The target is uncharacterized protein BU052 from Buchnera aphidicola subsp. Acyrthosiphon pisum.

Target sequence: MQDVIFFLSKHILLISIWIFCFIAAVFFITRTLLSKSKMINNFQAIKLINQDKAIVVDTRSLESFKEGHILNSINVPLKNIFLGKIKEIEIYKMFPIILVLSDTYKVNACIKKFFEYGFNRVYILKNGLYYWKTDNLPLIVNDK

Starting minibinder sequence: SIAVVYKILEEGAKKQLKLLAQILATDAEIDAIDKEIDKTMAELAKEDDDDKEEEEKIRKLDEEFQAKQDKAESLIIKLAKVQAASIIAAANN

A model of the two together, with the target as the first chain:
């Protein structure tokens, strides 16, 4: 009958499914690893600042910024980022950007906005300034 | 035997296809939540007053977003584990 044809068809189909599933697994694993590479710790942030001239953009309120911020960071409140009021940082689109946020629940939306504005290298400081303070790293307090 | 190996690989393929369907469904949910967050953020940014209800909505949406991302990652790990277990079981026969 068609037993030989059926056997060969089943064999090829099974191989095809396995190849497809393997490629799919590699795709999803790679995508996950690339997405997680945007969150950086304090050491990685310091390295980017010193070696790659990364620009730290502090998205907290001006009041919070004055109470303590990373040296040479630029304050662009989060509301201004979503409204497109980013004049202070428009010239730095070619530089690595390190975002400081106080709230984790707005991280993805903020990153998305930066890519919409043409920034290509955007990183998030893991846990904002909390880990920076916990590691006893220096903060600048505005006395003005 | 060869027949046992084919059965093991066939069952492994079925498990992988089910996991892949769940991963794709979870991805669709993540995309929907992301769009809702974007919409809510745009509305909040245009308002003059603080809207604590909208802020709480975004916080809850982000929690769901993170939970779905963790679920998707767990499913991807399971997919890789099924691949490894099926190949090892087949090789031992």
């Amino acid at each position: 009958m068609q037993d030989v044809i059926f056997f060969l068809s089943k064999h090829i189909l099974l191989i095809s499914i396995w190849i497809f599933c393997f490629i799919a697994a590699v795709f999803f694993i790679t995508r996950t690893l690339l997405s997680k590479s945007k969150m950086i710790n304090n050491f990685q942030a310091i390295k980017l600042i010193n070696q790659d001239k990364a620009i730290v953009v502090d998205t907290r309120s001006l009041e919070s910024f004055k109470e303590g911020h990373i040296l040479n960071s630029i304050n662009v409140p989060l509301k201004n980022i979503f409204l497109g009021k980013i004049k202070e940082i428009e010239i730095y689109k070619m530089f690595p950007i390190i975002l400081v946020l106080s709230d984790t629940y707005k991280v993805n939306a903020c990153i998305k906005k930066f890519f919409e504005y043409g920034f290509n290298r955007v990183y998030i400081l893991k846990n904002g300034l909390y880990y920076w303070k916990t590691d006893n790293l220096p903060l600048i307090v505005n006395d003005k | 035997s060869i027949a046992v190996v084919y059965k093991i690989l066939e069952e492994g393929a079925k498990k992988q296809l089910k996991l892949l369907a769940q991963i794709l469904a979870t991805d669709a949910e993540i995309d929907a939540i992301d769009k809702e967050i974007d919409k809510t953020m745009a509305e909040l940014a245009k308002e003059d007053d603080d809207d604590k209800e909208e802020e709480e909505k975004i916080r809850k949406l982000d929690e769901e977003f993170q939970a779905k991302q963790d679920k998707a990652e767990s499913l991807i790990i399971k997919l890789a584990k099924v691949q490894a277990a099926s190949i090892i079981a087949a090789a031992n026969n």

Every structure and outcome here is a computed prediction, with no measurement behind it.

Round 1 tries Val4→Ala and Gln16→Ser in the binder's first helix. Val4 has no steady partner, while Gln16 rests against target Trp18 and Cys21. Once both replacements are made, the binder is predicted to grip about as tightly as the starting design, which remains the baseline. Ser16 keeps only Cys21, suggesting that a long side chain is unnecessary here.

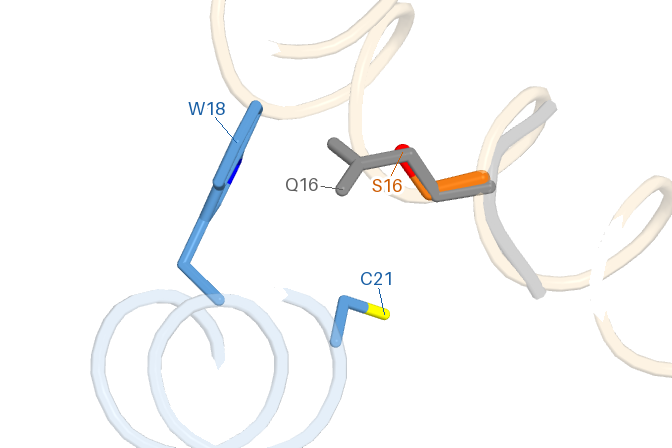
Gln16→Ser beside Trp18 and Cys21, with the old side chain gray, the new one orange and target residues blue. These views use one predicted model apiece and draw its polar contacts as dashes; the discussion ignores those that don't recur across predictions.

Round 2 pairs Glu10→Trp with Leu20→Val. Glu10 grazes target Leu14, and Leu20 meets target Phe20, Ala24 and Phe28. Built from the baseline, this variant is modelled as neither stronger nor weaker and is set aside. Trp10 covers target Leu13, Leu14 and Ile17, while Val20 retains only Phe20, so gain and loss may cancel.

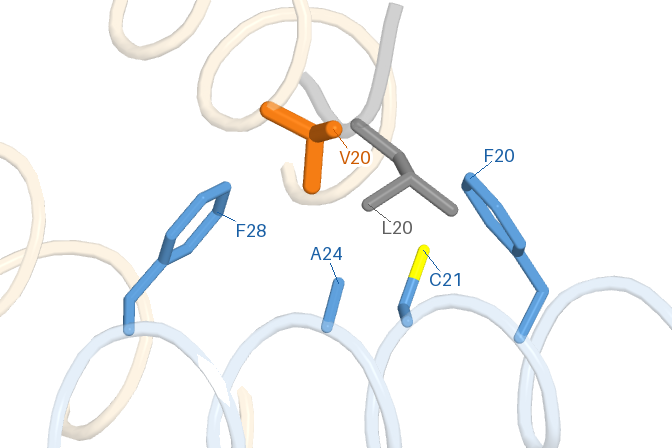
Leu20→Val with target Phe20, Cys21, Ala24 and Phe28.

Round 3 makes Asp27→Ile and Glu73→Trp, one in each helix, replacing salt bridges to target Arg31 and Lys36 respectively. In two words, the prediction is far worse. No reliable bound structure emerges. Losing charge pairing is a plausible cause, though neither replacement is tested alone.

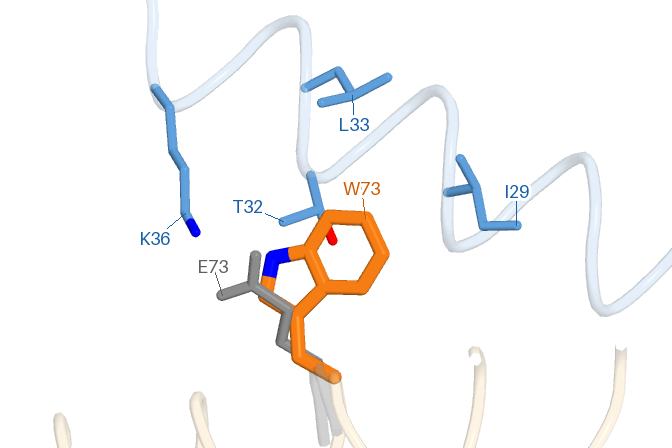
Glu73→Trp with target Ile29, Thr32, Leu33 and Lys36.

Round 4 brings Asp62→Asn and Asp70→Glu to the second helix. Asp62 lies against target Tyr105, and Asp70 has no steady partner. With these changes, the binder is expected to grip slightly more loosely than the baseline. Asn62 shifts to target Thr104, hydrogen-bonding to its backbone, and the binder's salt bridges to target Lys112 disappear, a rearrangement that may explain the cost.

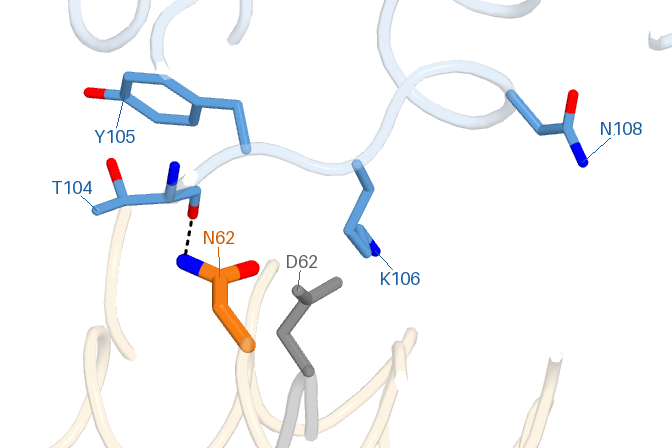
Asp62→Asn with target Thr104, Tyr105, Lys106 and Asn108.

Round 5 tests Leu9→Phe, where the leucine touches target Trp18 and hydrogen-bonds to it through its own backbone. The variant is predicted to be the slightly stronger binder and becomes the baseline. Phe9 keeps both interactions, and its aromatic ring probably suits the broad tryptophan surface better.

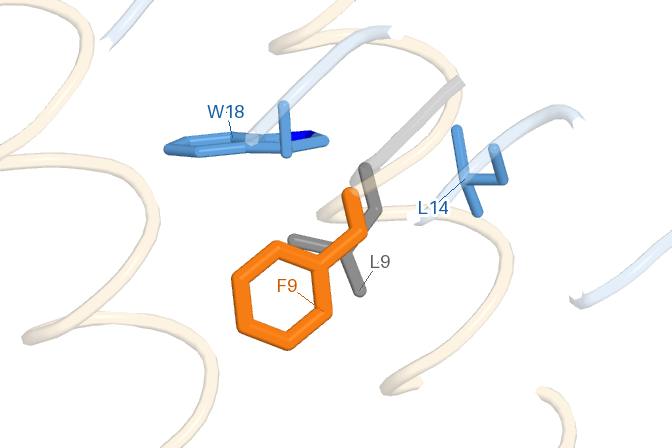
Leu9→Phe with target Leu14 and Trp18.

Round 6 combines Ala13→Asn and Glu55→Asp. Ala13 skims target Leu14, Ile17 and Trp18, while Glu55 hydrogen-bonds to target Tyr105 and pairs with target Lys106. Summed up, the prediction is slightly better, and both are carried forward. Asn13 bonds to Leu14's backbone and settles against Ile17 and Trp18. Asp55 keeps the polar links and adds packing with Tyr105. Either closer fit could be responsible.

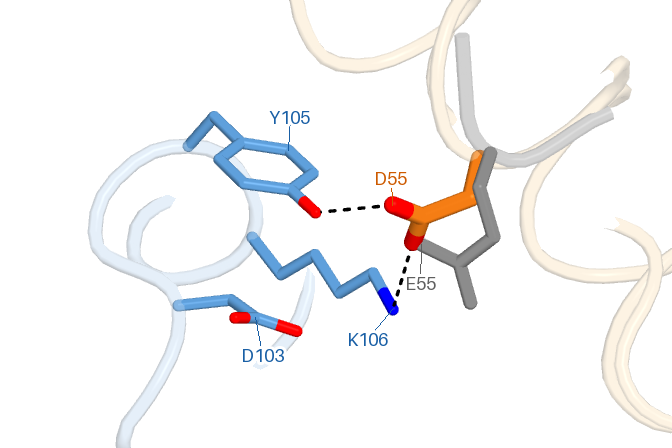
Glu55→Asp with target Asp103, Tyr105 and Lys106.

Round 7 introduces Ala45→Tyr and Asp55→Val. Ala45 touches target Leu83, and Asp55 holds target Tyr105 and Lys106. Once altered, the binder is predicted to grip more loosely than the baseline. Tyr45 reaches target Lys79, Phe82 and Lys106, but Val55 has no steady contact. Losing the acid's hydrogen bond and salt bridge may outweigh whatever tyrosine adds.

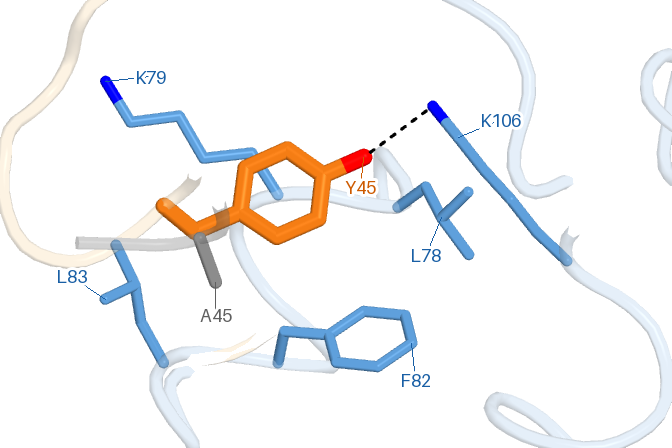
Ala45→Tyr with target Leu78, Lys79, Phe82, Leu83 and Lys106.

Round 8 joins Gln16→Ser with Ile76→Thr. Gln16 now touches just target Cys21, and Ile76 sits against target Phe28 and Ile29. The resulting binder is computed to be neither stronger nor weaker, so the baseline stands. Both new residues keep those partners, threonine perhaps because it branches like isoleucine.

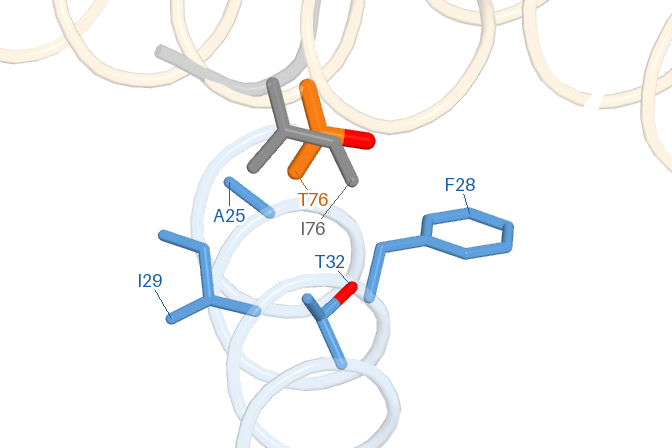
Ile76→Thr with target Ala25, Phe28, Ile29 and Thr32.

Round 9 applies Gln16→Asn and Asp62→Asn to residues touching target Cys21 and Tyr105 respectively. In a word, the prediction is worse. Both contacts survive, although binder Leu17 and Gln83 lose interactions with Cys21. Asp62→Asn has now appeared in two losing pairs, which hints that its charge matters without proving it.

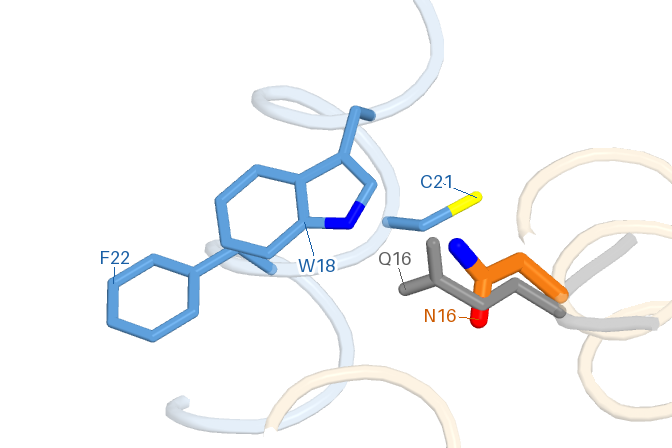
Gln16→Asn with target Trp18, Cys21 and Phe22.

Round 10 couples Gln16→Ser, at the contact with target Cys21, to Ile87→Leu, at a contact with target Trp18. With both in place, the binder is expected to hold about as tightly as the baseline, which stays. Each keeps its partner, and leucine seems an adequate hydrophobic substitute.

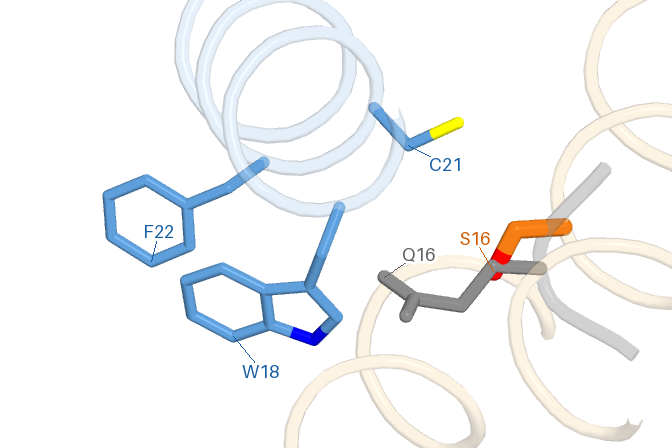
Gln16→Ser with target Trp18, Cys21 and Phe22.

Round 11 tries Tyr6→Phe and Ile87→Met. Tyr6 leans on target His11 and Leu14, and Ile87 on target Trp18. This variant is modelled as neither stronger nor weaker than the baseline and is not kept. Those contacts persist, suggesting that position 6 can spare its hydroxyl and position 87 accepts several nonpolar shapes.

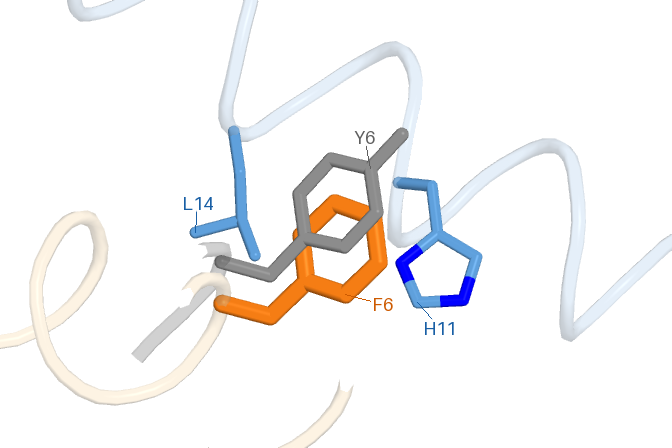
Tyr6→Phe with target His11 and Leu14.

Round 12 makes Asn13→Tyr and Gln83→Phe. The old amides hydrogen-bond to the target backbone at Leu14 and Cys21 respectively, and both touch target Trp18. The computed verdict, briefly, is far worse. Tyr13 touches only Leu14, while Phe83 spreads over target Trp18, Cys21, Phe22 and Ala25. Both hydrogen bonds vanish, and bulky rings apparently cannot compensate.

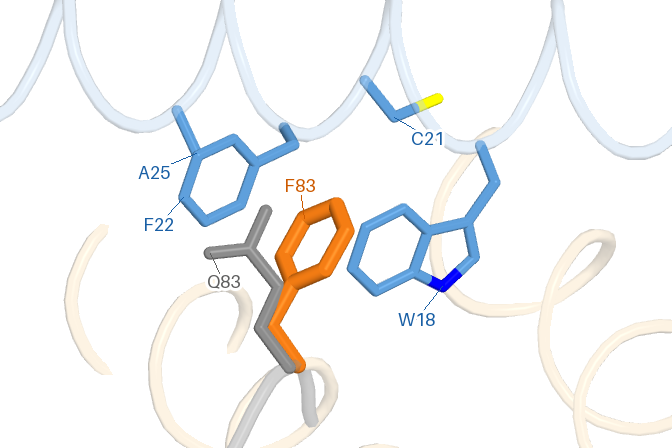
Gln83→Phe with target Trp18, Cys21, Phe22 and Ala25.

Round 13 uses Val5→Ile and Ala42→Ile to enlarge two first-helix residues that lack steady target contacts. Once these are made, the binder is predicted to grip more tightly, and it becomes the baseline. Ile5 brushes target Phe7, Ile42 rests on target Phe82, and binder Asp38 switches its salt bridge from target Lys112 to Lys113. Covering more aromatic surface is a likely benefit.

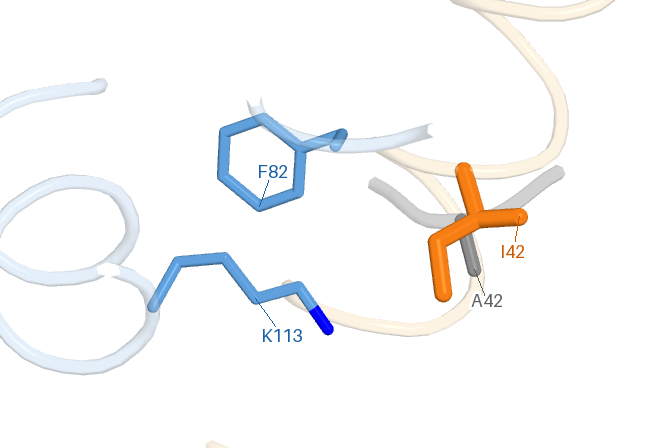
Ala42→Ile with target Phe82 and Lys113.

Round 14 pairs Leu24→Met with Ile87→Lys, whose old side chains touch target Phe28 and Trp18 respectively. Built from the new baseline, this variant is predicted to be the weaker binder. Met24 hardly reaches Phe28, and Lys87 still lies against Trp18. Looser packing, or a charge where nonpolar residues were tolerated, could account for it.

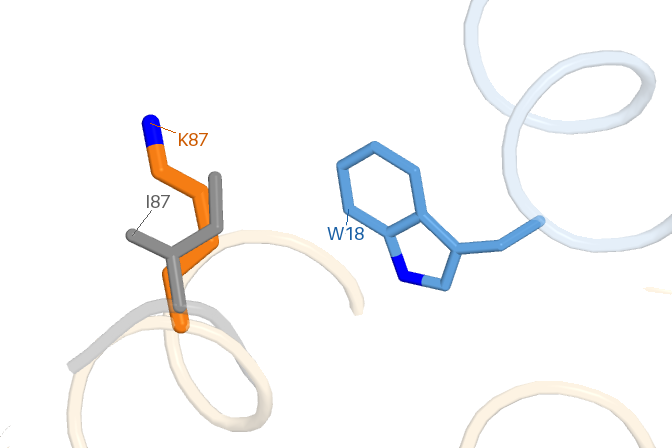
Ile87→Lys with target Trp18.

Round 15 combines Phe9→Val with Asp48→Gln in the connecting loop. Phe9 contacts target Leu14 and Trp18, while Asp48 grazes target Lys79. The one-word prediction is worse. Val9 retains only Leu14, Gln48 has no steady partner, and binder Glu47 loses its backbone hydrogen bond to Lys79. Valine may be too short, though the loop change could also contribute.

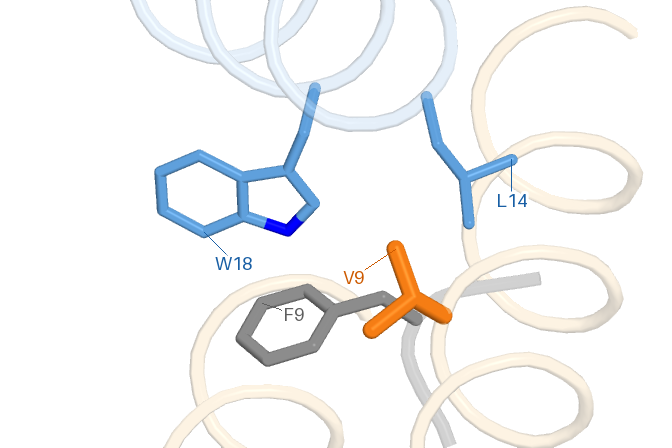
Phe9→Val with target Leu14 and Trp18.

Round 16 tests Ile2→Glu with Gln16→Ser. Ile2 touches target Phe7, and Gln16 touches target Cys21. With both made, the binder is expected to grip slightly more tightly, giving a new baseline. Glu2 keeps Phe7 and adds a salt bridge to target Lys10 and a hydrogen bond to target His11, while Ser16 keeps Cys21. Earlier pairs containing Ser16 were neutral, which points toward Glu2 without isolating it.

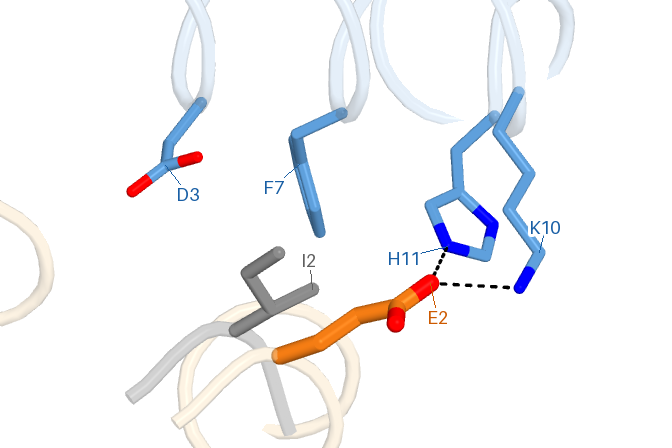
Ile2→Glu with target Asp3, Phe7, Lys10 and His11.

Round 17 reverses a charge with Arg59→Asp, where the arginine lies against target Tyr105. This variant is computed to bind far more weakly than the baseline. Asp59 scarcely reaches the ring, and binder Glu2 loses its polar links. Likely causes are the lost packing and another acid crowded between binder Asp55 and Asp62.

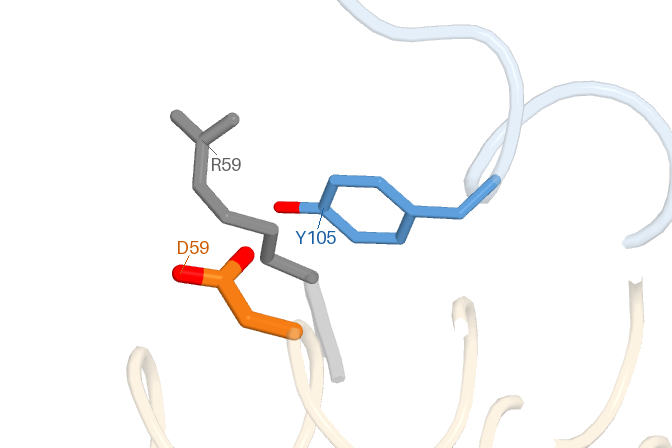
Arg59→Asp with target Tyr105.

Round 18 makes Asp38→Asn, where the aspartate pairs with target Lys113 but sits near the like charge of target Glu116. In a word, the prediction is neutral, and the baseline stays. Asn38 hydrogen-bonds to Lys113, so weaker attraction may balance relieved repulsion. Binder Glu2 loses its polar links here too, suggesting that their loss alone does not explain the previous round.

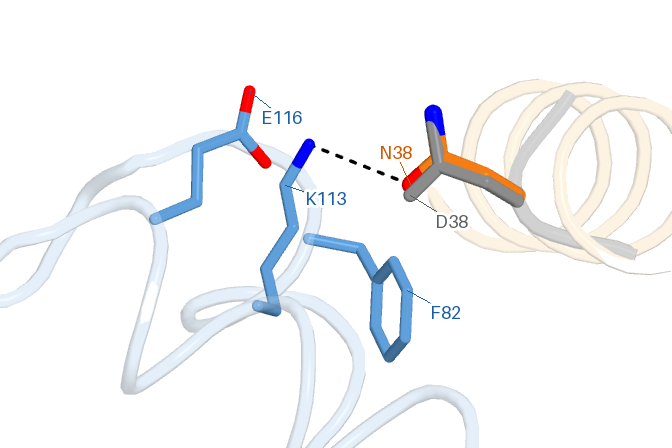
Asp38→Asn with target Phe82, Lys113 and Glu116.

The best design comes from round 16 and carries Ile2→Glu, Val5→Ile, Leu9→Phe, Ala13→Asn, Gln16→Ser, Ala42→Ile and Glu55→Asp. It is predicted to bind far better than the start, with a confidently modelled interface.

Final sequence: SEAVIYKIFEEGNKKSLKLLAQILATDAEIDAIDKEIDKTMIELAKEDDDDKEEDEKIRKLDEEFQAKQDKAESLIIKLAKVQAASIIAAANN

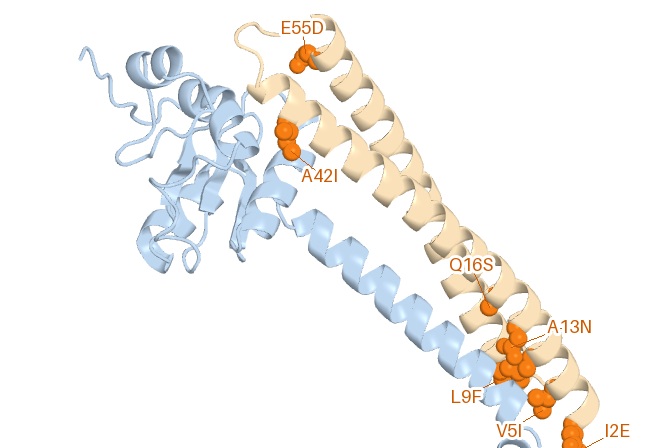
The final complex, with the target pale blue, the binder pale orange and side chains that differ from the start as orange spheres.

The predictions favor a binder that covers this target's aromatic residues with hydrophobic side chains: phenylalanine at binder position 9 and a nonpolar residue at 87 for Trp18, and isoleucines at 5 and 42, tested together, for Phe7 and Phe82. They also favor amides at 13 and 83 that bond to the target backbone, and an acid at 55, arginine at 59 and probably aspartate at 62 around target Tyr105. Acids at 2, 27 and 73 appear to suit target Lys10, Arg31 and Lys36.

Binder positions 6, 16, 38 and 76 seem to tolerate phenylalanine, serine, asparagine and threonine respectively. The clearest thing to avoid is aspartate at 59. Paired replacements also argue against aromatic rings at 13 and 83, hydrophobic residues in place of the acids at 27, 55 and 73, valine at 9 and lysine at 87.